User: How does this 78-residue minibinder sit on its target, a cupin from Micrococcales?

Target sequence: MGATLPISETQIENGTFRVTRWELEPGDTIPAHVHEHEYVVVPLTEGTLWATATDGTETAVELSIGISYARPAGASRTVENRGTAWIMFVEIETLS

Starting design: MERKFRILLDVFLVSARQFLERGGSKGDLKELIIILAIGLNIRNMFRRNPSLREEMTREERRQFAEYRRAVIKIWRSQ

Co-folded model of the target and the binder:
């Protein structure tokens, strides 16, 4: 069966940054894509994201409301919600 | 760490200002939640490292406090 695709919506995009909200229902997977710049993840829910690198390595990333984190630019990975509840977070990417 | 703070602050000030200027309401619930979450993150960073206020202009500090109070008021008005 095909993977379910999450909802994404760009909230703000200007010459300095882009803000994208992601909503993942259980089973949703964000397909691999490349971030050209460092970005900040701001969790809007609790939850665990499962990231899979191109070499197949899996990493659990725990989201906690009130705790943001930065990710480097670079290699893409898929991100999956394997839990039973919605996960929502924001990615803030600098554009320059 | 300082870069993350600047990013969060800039996004907050732009998005909260725009939300308030257009008469932001419950109809924009997802946008309101995002603004509140970013503001909470900034406040938590202040609590852990108060010197971050020195990376703000006086105007930015005034705007952050004012906008945050306003969006919290809208959230609570339900």
């Amino acid at each position: 069966m095909g993977a379910t695709l999450p909802i994404s919506e760009t909230q703000i995009e200007n010459g300095t940054f882009r803000v994208t909200r992601w909503e993942l229902e259980p089973g949703d997977t964000i397909p691999a894509h490349v971030h050209e710049h460092e970005y900040v993840v701001v969790p809007l829910t609790e939850g665990t994201l499962w990231a899979t690198a191109t070499d197949g390595t899996e990493t659990a990333v725990e989201l906690s409301i009130g705790i943001s984190y930065a990710r480097p630019a670079g290699a893409s990975r898929t991100v999956e919600n394997r839990g039973t509840a919605w996960i929502m977070f924001v990615e803030i990417e600098t554009l320059s | 760490m300082e870069r993350k703070f600047r990013i969060l602050l800039d996004v907050f000030l732009v998005s909260a200002r725009q939300f308030l200027e257009r008469g932001g309401s419950k109809g924009d619930l997802k946008e309101l939640i995002i603004i509140l979450a970013i503001g909470l993150n900034i406040r938590n960073m202040f609590r852990r490292n108060p010197s971050l206020r020195e990376e703000m202009t006086r105007e930015e500090r005034r705007q952050f406090a004012e906008y945050r109070r306003a969006v919290i008021k809208i959230w609570r008005s339900q």

Reply: It has no reliably predicted placement, so its contacts are unknown. Every structure and binding outcome here comes from computation rather than laboratory measurement.

User: The first trial pairs I7Y in the binder's first helix with I34Q in its second. Does the binder hold on any differently?

Reply: Yes, its predicted hold weakens. Two isoleucines give way to a bulky aromatic and a polar amide, but the placement stays uncertain and neither replacement can be singled out.

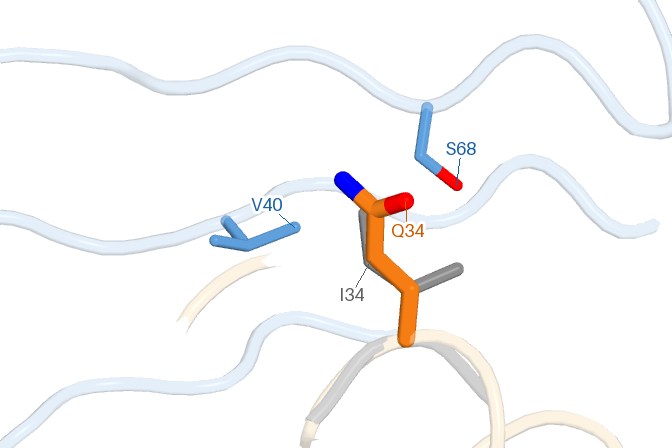
I34Q near target Val40 and Ser68, with the old binder overlaid on the new pose, the old side chain gray, the new one orange and target residues blue. Here and below, any dashes link polar atoms that lie close in one sampled model; the discussion ignores those that don't recur across predictions.

User: Is V14K in the first helix, with E31D in the second, predicted to strengthen or weaken binding?

Reply: To weaken it. One adds a positive charge and the other shortens an acidic side chain, but there is no dependable pose to show which matters.

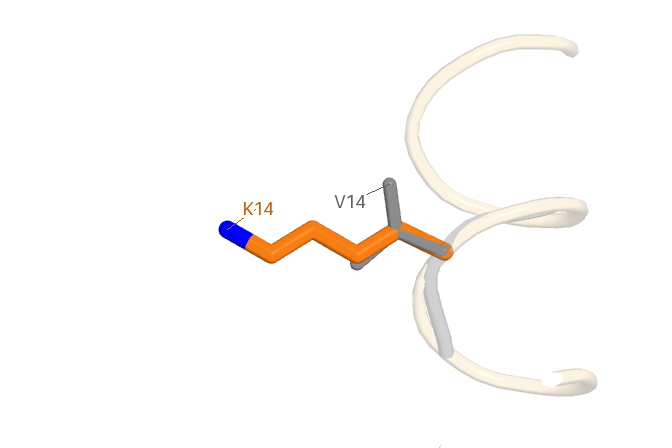
V14K, with the old binder overlaid on the new pose and no target residue close enough to draw.

User: Would ordering V11L, in the first helix, give me a better binder?

Reply: No, a worse one by prediction. Leucine is still hydrophobic, though longer and differently branched. With the pose unresolved, contacts cannot explain the loss.

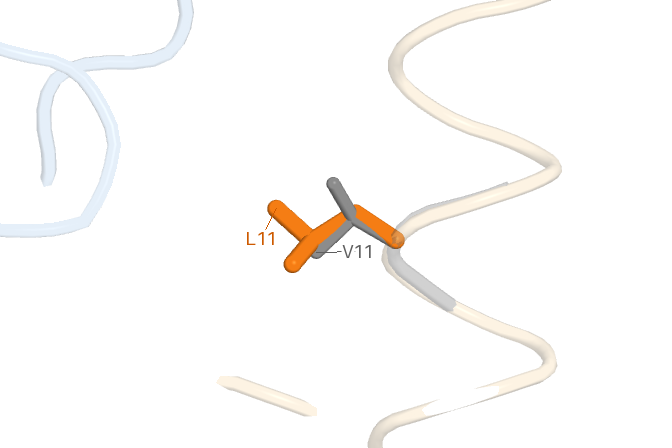
V11L, with the old binder overlaid on the new pose and no target residue within drawing range.

User: Assuming L40E were built, putting an acid in the second helix, would it beat the running best?

Reply: Probably not; they are predicted to be even. The placement remains unsettled, and the starting design stays the running best.

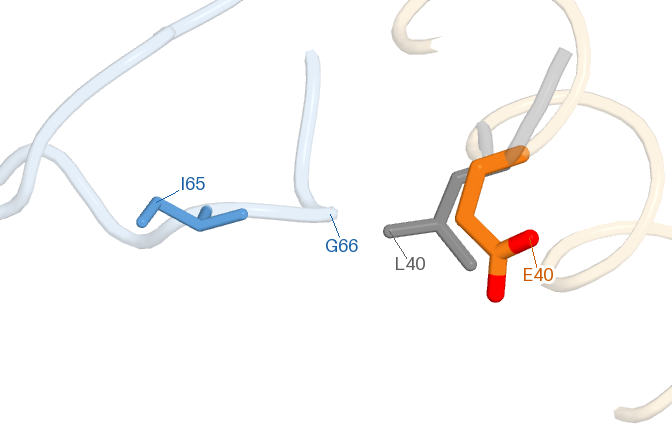
L40E with target Ile65 and Gly66.

User: True or false: L8W, in the first helix, would boost affinity.

Reply: False; predicted affinity goes down. Tryptophan's large rings may be hard to accommodate, though no trustworthy contacts support that guess.

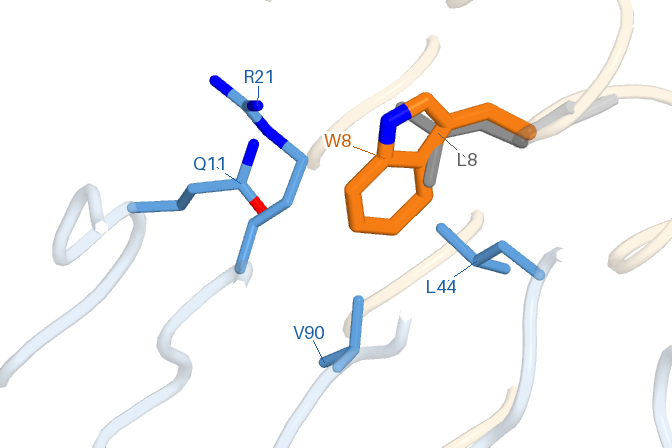
L8W with target Gln11, Arg21, Leu44 and Val90, the old binder overlaid on the new pose.

User: Would N41S, in the second helix, leave the binder binding any differently?

Reply: Yes, more strongly in the prediction, and it becomes the running best. A credible pose now emerges, with binder Ser41 hydrogen-bonding to target Ser68. Serine is shorter than asparagine, so it may let the helix settle closer while still offering a polar partner.

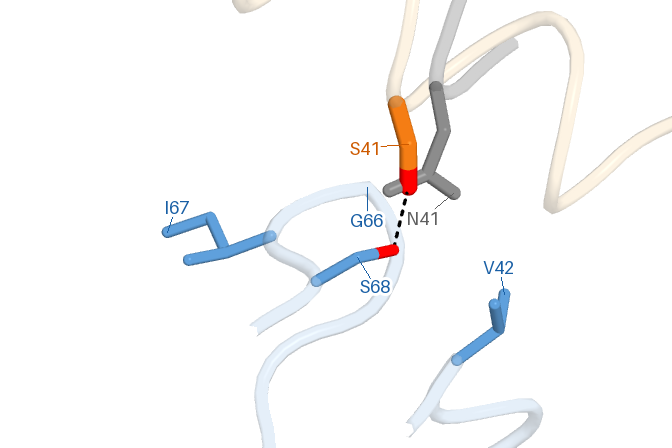
N41S with target Val42, Gly66, Ile67 and Ser68.

User: Binder Ser15, in the first helix, just grazes target Ile12. If we swap in S15D, does the hold change?

Reply: Yes, the predicted hold is far weaker, and the pose becomes uncertain again. A larger, charged side chain is probably unwelcome beside a hydrophobic isoleucine, where it could lose water without gaining a partner.

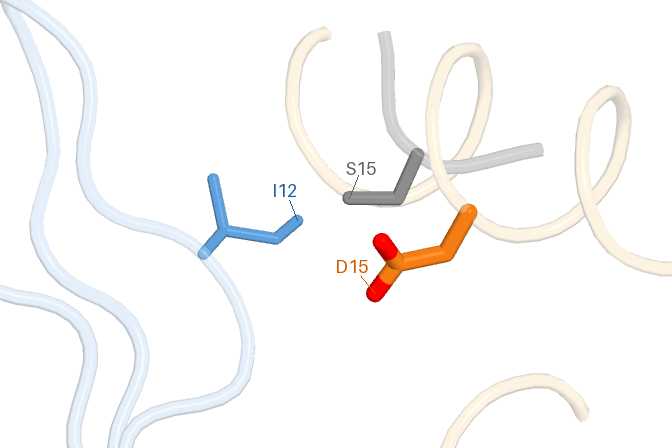
S15D with target Ile12.

User: Binder Val11 rests against target Phe17 and Ile92, while Ile33 in the second helix brushes target Leu44. Is V11A with I33V predicted to strengthen or weaken binding?

Reply: To weaken it greatly, leaving no reliable pose. Both replacements trim hydrophobic side chains and plausibly remove packing, though their effects cannot be separated. Since leucine also falls short at position 11, valine may be about the size that fits.

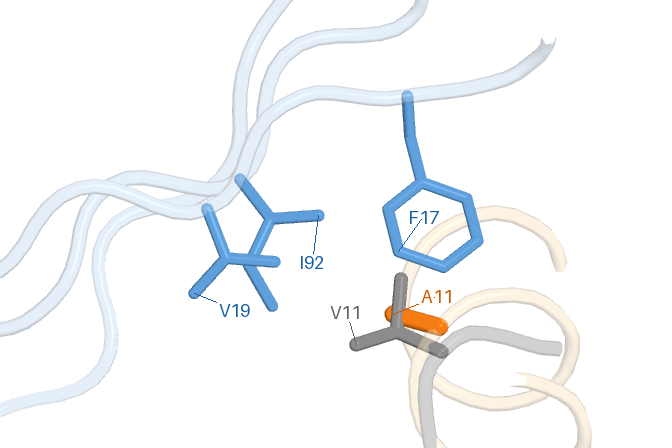
V11A with target Phe17, Val19 and Ile92.

User: Lys4, in the binder's first helix, lies against target Val40 and Tyr69 and hydrogen-bonds to the backbone of Ser68. Glu66, in its fourth helix, has no lasting target contact. Would ordering K4I with E66R give me a better binder?

Reply: Yes, a better one by prediction, and both join N41S in the running best. Binder Ile4 gives up the hydrogen bond and nestles against target Val40, Ser68 and Tyr69, while binder Arg66 makes no steady contact either. That largely hydrophobic patch plausibly prefers isoleucine to a charged lysine, but this trial does not isolate either replacement.

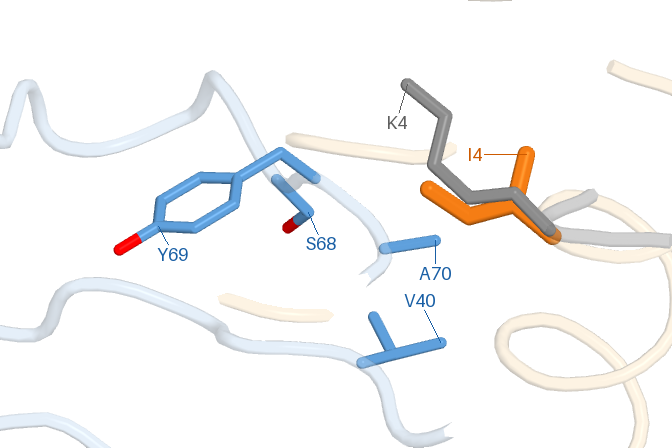
K4I with target Val40, Ser68, Tyr69 and Ala70.

User: Binder Ile34 presses against target Gln11, Arg21, Leu44 and Val90. Assuming I34T were built, would it beat the running best?

Reply: Most likely, yes, and by a wide predicted margin, so it is carried forward. Binder Thr34 keeps the contact with target Val90 and forms a hydrogen bond to Gln11. Threonine seems to suit this mixed surface, offering a methyl group to the hydrophobic part and a hydroxyl to the polar part.

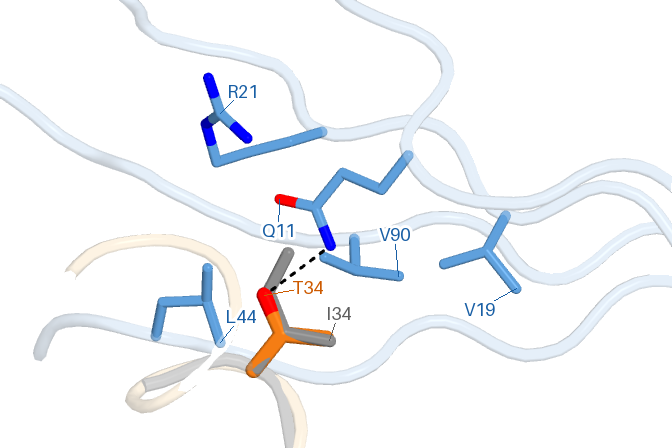
I34T with target Gln11, Val19, Arg21, Leu44 and Val90.

User: Binder Ser41 now hydrogen-bonds to target Ser68 and the backbone of Gly66. True or false: S41T would boost affinity.

Reply: False; computed affinity drops sharply. Binder Thr41 presses on both target residues and keeps the bond to Ser68, but loses the one to Gly66. Binder Leu8 also loses its packing against target Val40. The extra methyl probably crowds a tight site, consistent with serine also outperforming the larger asparagine.

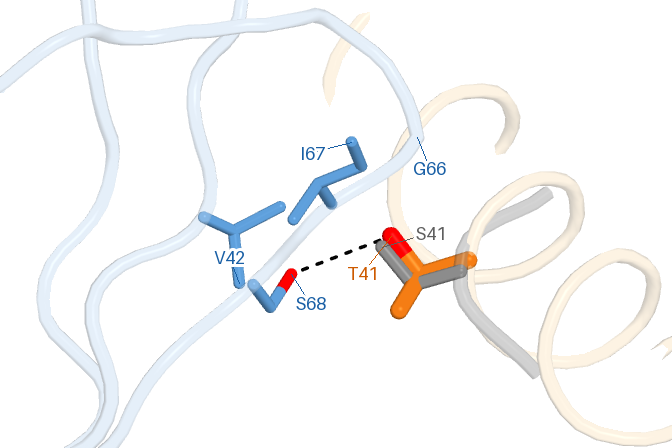
S41T with target Val42, Gly66, Ile67 and Ser68.

User: Asn44, in the binder's second helix, also hydrogen-bonds to the backbone of target Gly66. Would N44H leave it binding any differently?

Reply: Yes, it is expected to bind more weakly. Binder His44 only skims target Gly66 and Ile67, and the hydrogen bond is gone. Its ring probably cannot place a polar group where asparagine's amide does.

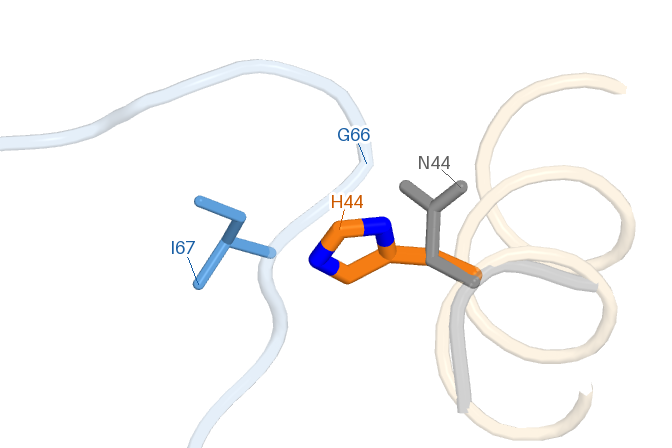
N44H with target Gly66 and Ile67.

User: Asp10, in the binder's first helix, makes glancing contact with target Phe17. If we swap in D10T, does the hold change?

Reply: Not really; the prediction is about the same, so Asp10 stays. Threonine touches target Phe17 just as lightly, suggesting a peripheral position where the charge matters little.

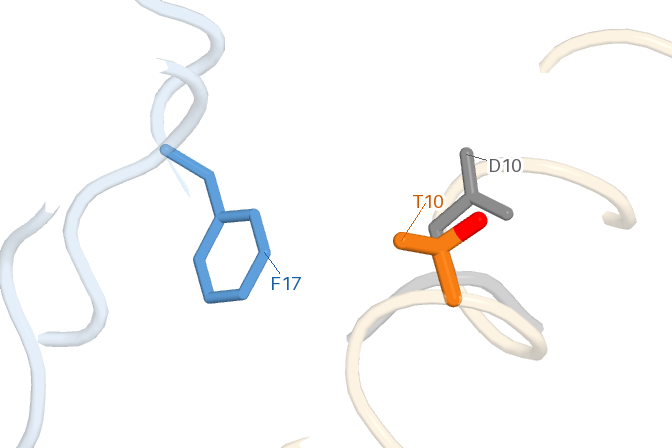
D10T with target Phe17.

User: Binder Ser15 still only grazes target Ile12. Is S15N predicted to strengthen or weaken binding?

Reply: To weaken it greatly, even though asparagine makes fuller contact with target Ile12. Neutral asparagine and charged aspartate both fare badly, so charge alone is an unlikely explanation. A bigger polar group probably fits poorly against this hydrophobic neighbor.

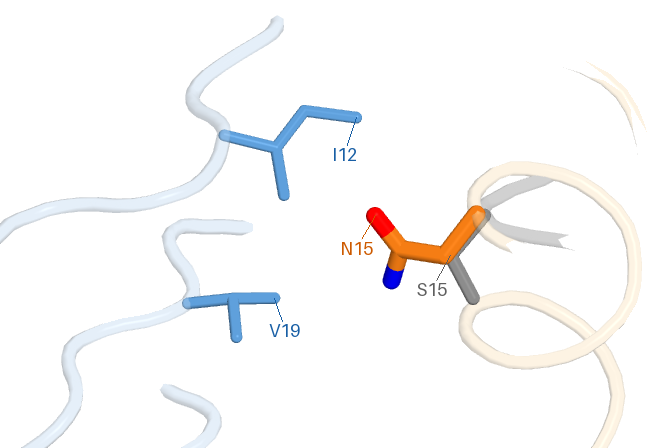
S15N with target Ile12 and Val19.

User: Binder Thr34 bonds to target Gln11 and touches Val90. A helical turn along, binder Ala37 lightly meets target Val42, Pro43, Leu44 and Gly66. Would ordering T34Y with A37I give me a better binder?

Reply: No, the predicted binding is far worse. Binder Tyr34 lies against target Gln11, Leu44 and Val90 without the hydrogen bond, and binder Ile37 meets target Leu44 and Ile65. Elsewhere, binder Ile4 trades target Tyr69 for Ala70, while binder Leu8 and Ile33 lose their packing against target Val40 and Leu44, respectively. The added bulk may shift both helices, though neither replacement can be blamed alone.

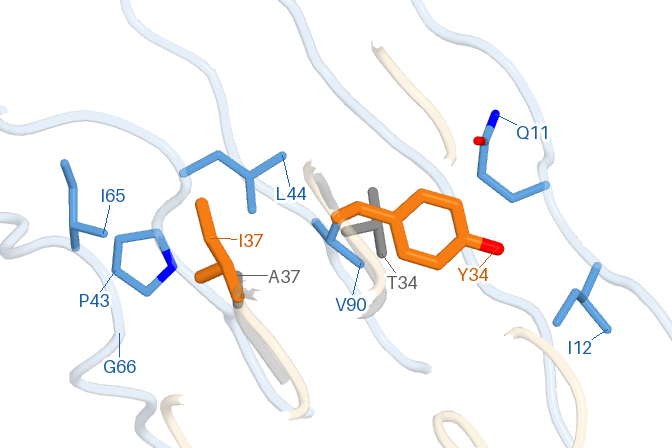
T34Y and A37I with target Gln11, Ile12, Pro43, Leu44, Ile65, Gly66 and Val90.

User: Binder Ile4 sits against target Val40 and Tyr69. Assuming I4V were built, would it beat the running best?

Reply: Probably not; they come out even in the prediction, and Ile4 stays. Valine keeps the contact with target Val40 but not Tyr69, so a smaller hydrophobic side chain appears sufficient. Binder Asp28 also comes near the similarly charged target Glu9, with no evident net cost.

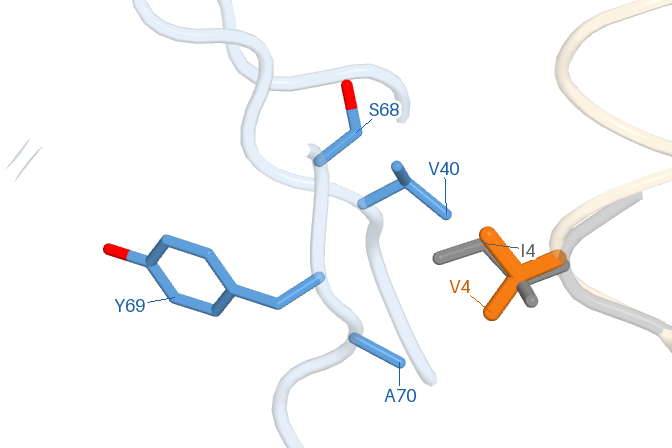
I4V with target Val40, Ser68, Tyr69 and Ala70.

User: True or false: I4E, replacing that same isoleucine against target Val40 and Tyr69, would boost affinity.

Reply: False; modelled affinity falls steeply. Glutamate still reaches both residues, but burying its charge there is probably costly. Elsewhere, the backbone of binder Lys30 gains a hydrogen bond to target Gln11, while binder Ile33 no longer rests on target Leu44.

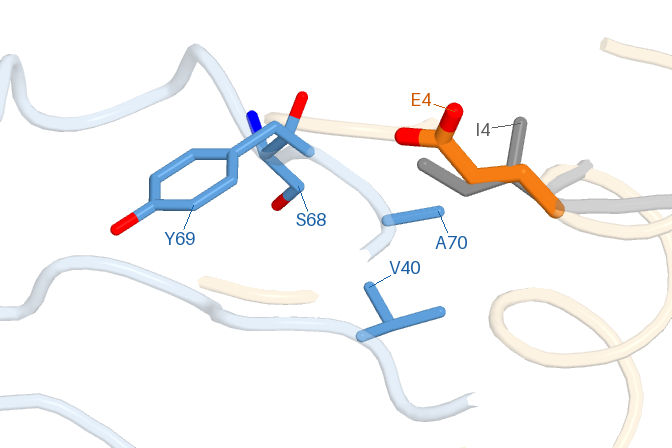
I4E with target Val40, Ser68, Tyr69 and Ala70.

User: Which design is best overall?

Reply: The one carrying K4I, I34T, N41S and E66R. It is predicted to bind far better than the start, with a confidently modelled interface in which its first two helices lie against the target's strands and loops.

Final design: MERIFRILLDVFLVSARQFLERGGSKGDLKELITILAIGLSIRNMFRRNPSLREEMTREERRQFARYRRAVIKIWRSQ

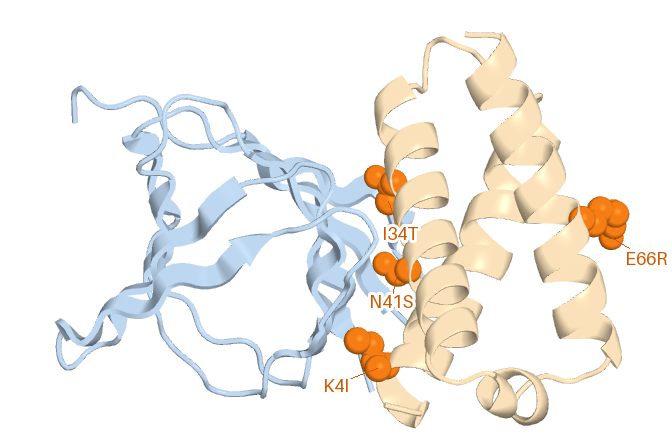
The whole final complex, with the target pale blue, the binder pale orange and side chains that differ from the start as orange spheres.

User: What does this target want from a binder?

Reply: The predictions favor a hydrophobic face on the first helix, where binder Ile4, Ile7, Leu8, Val11 and Val14 cover a surface including target Phe17, Val40, Tyr69 and Ile92. Position 4 accepts isoleucine or valine. On the second helix, binder Ile33, Ile38 and Leu40 add packing against target Leu44, Val42 and Ile65, respectively. Salt bridges join binder Arg3 to target Glu38 and binder Lys30 to target Glu23, although Lys30 also lies against the positive target Arg21, and no trial tests either bridge.

They also favor compact hydrogen-bonding side chains along the second helix: threonine at 34 for target Gln11, serine at 41 for target Ser68 and the Gly66 backbone, and asparagine at 44 for that same backbone. They disfavor charge at binder position 4, larger polar groups at 15, added bulk at 41 or at 34 and 37 together, histidine at 44, and trimming 11 and 33 together.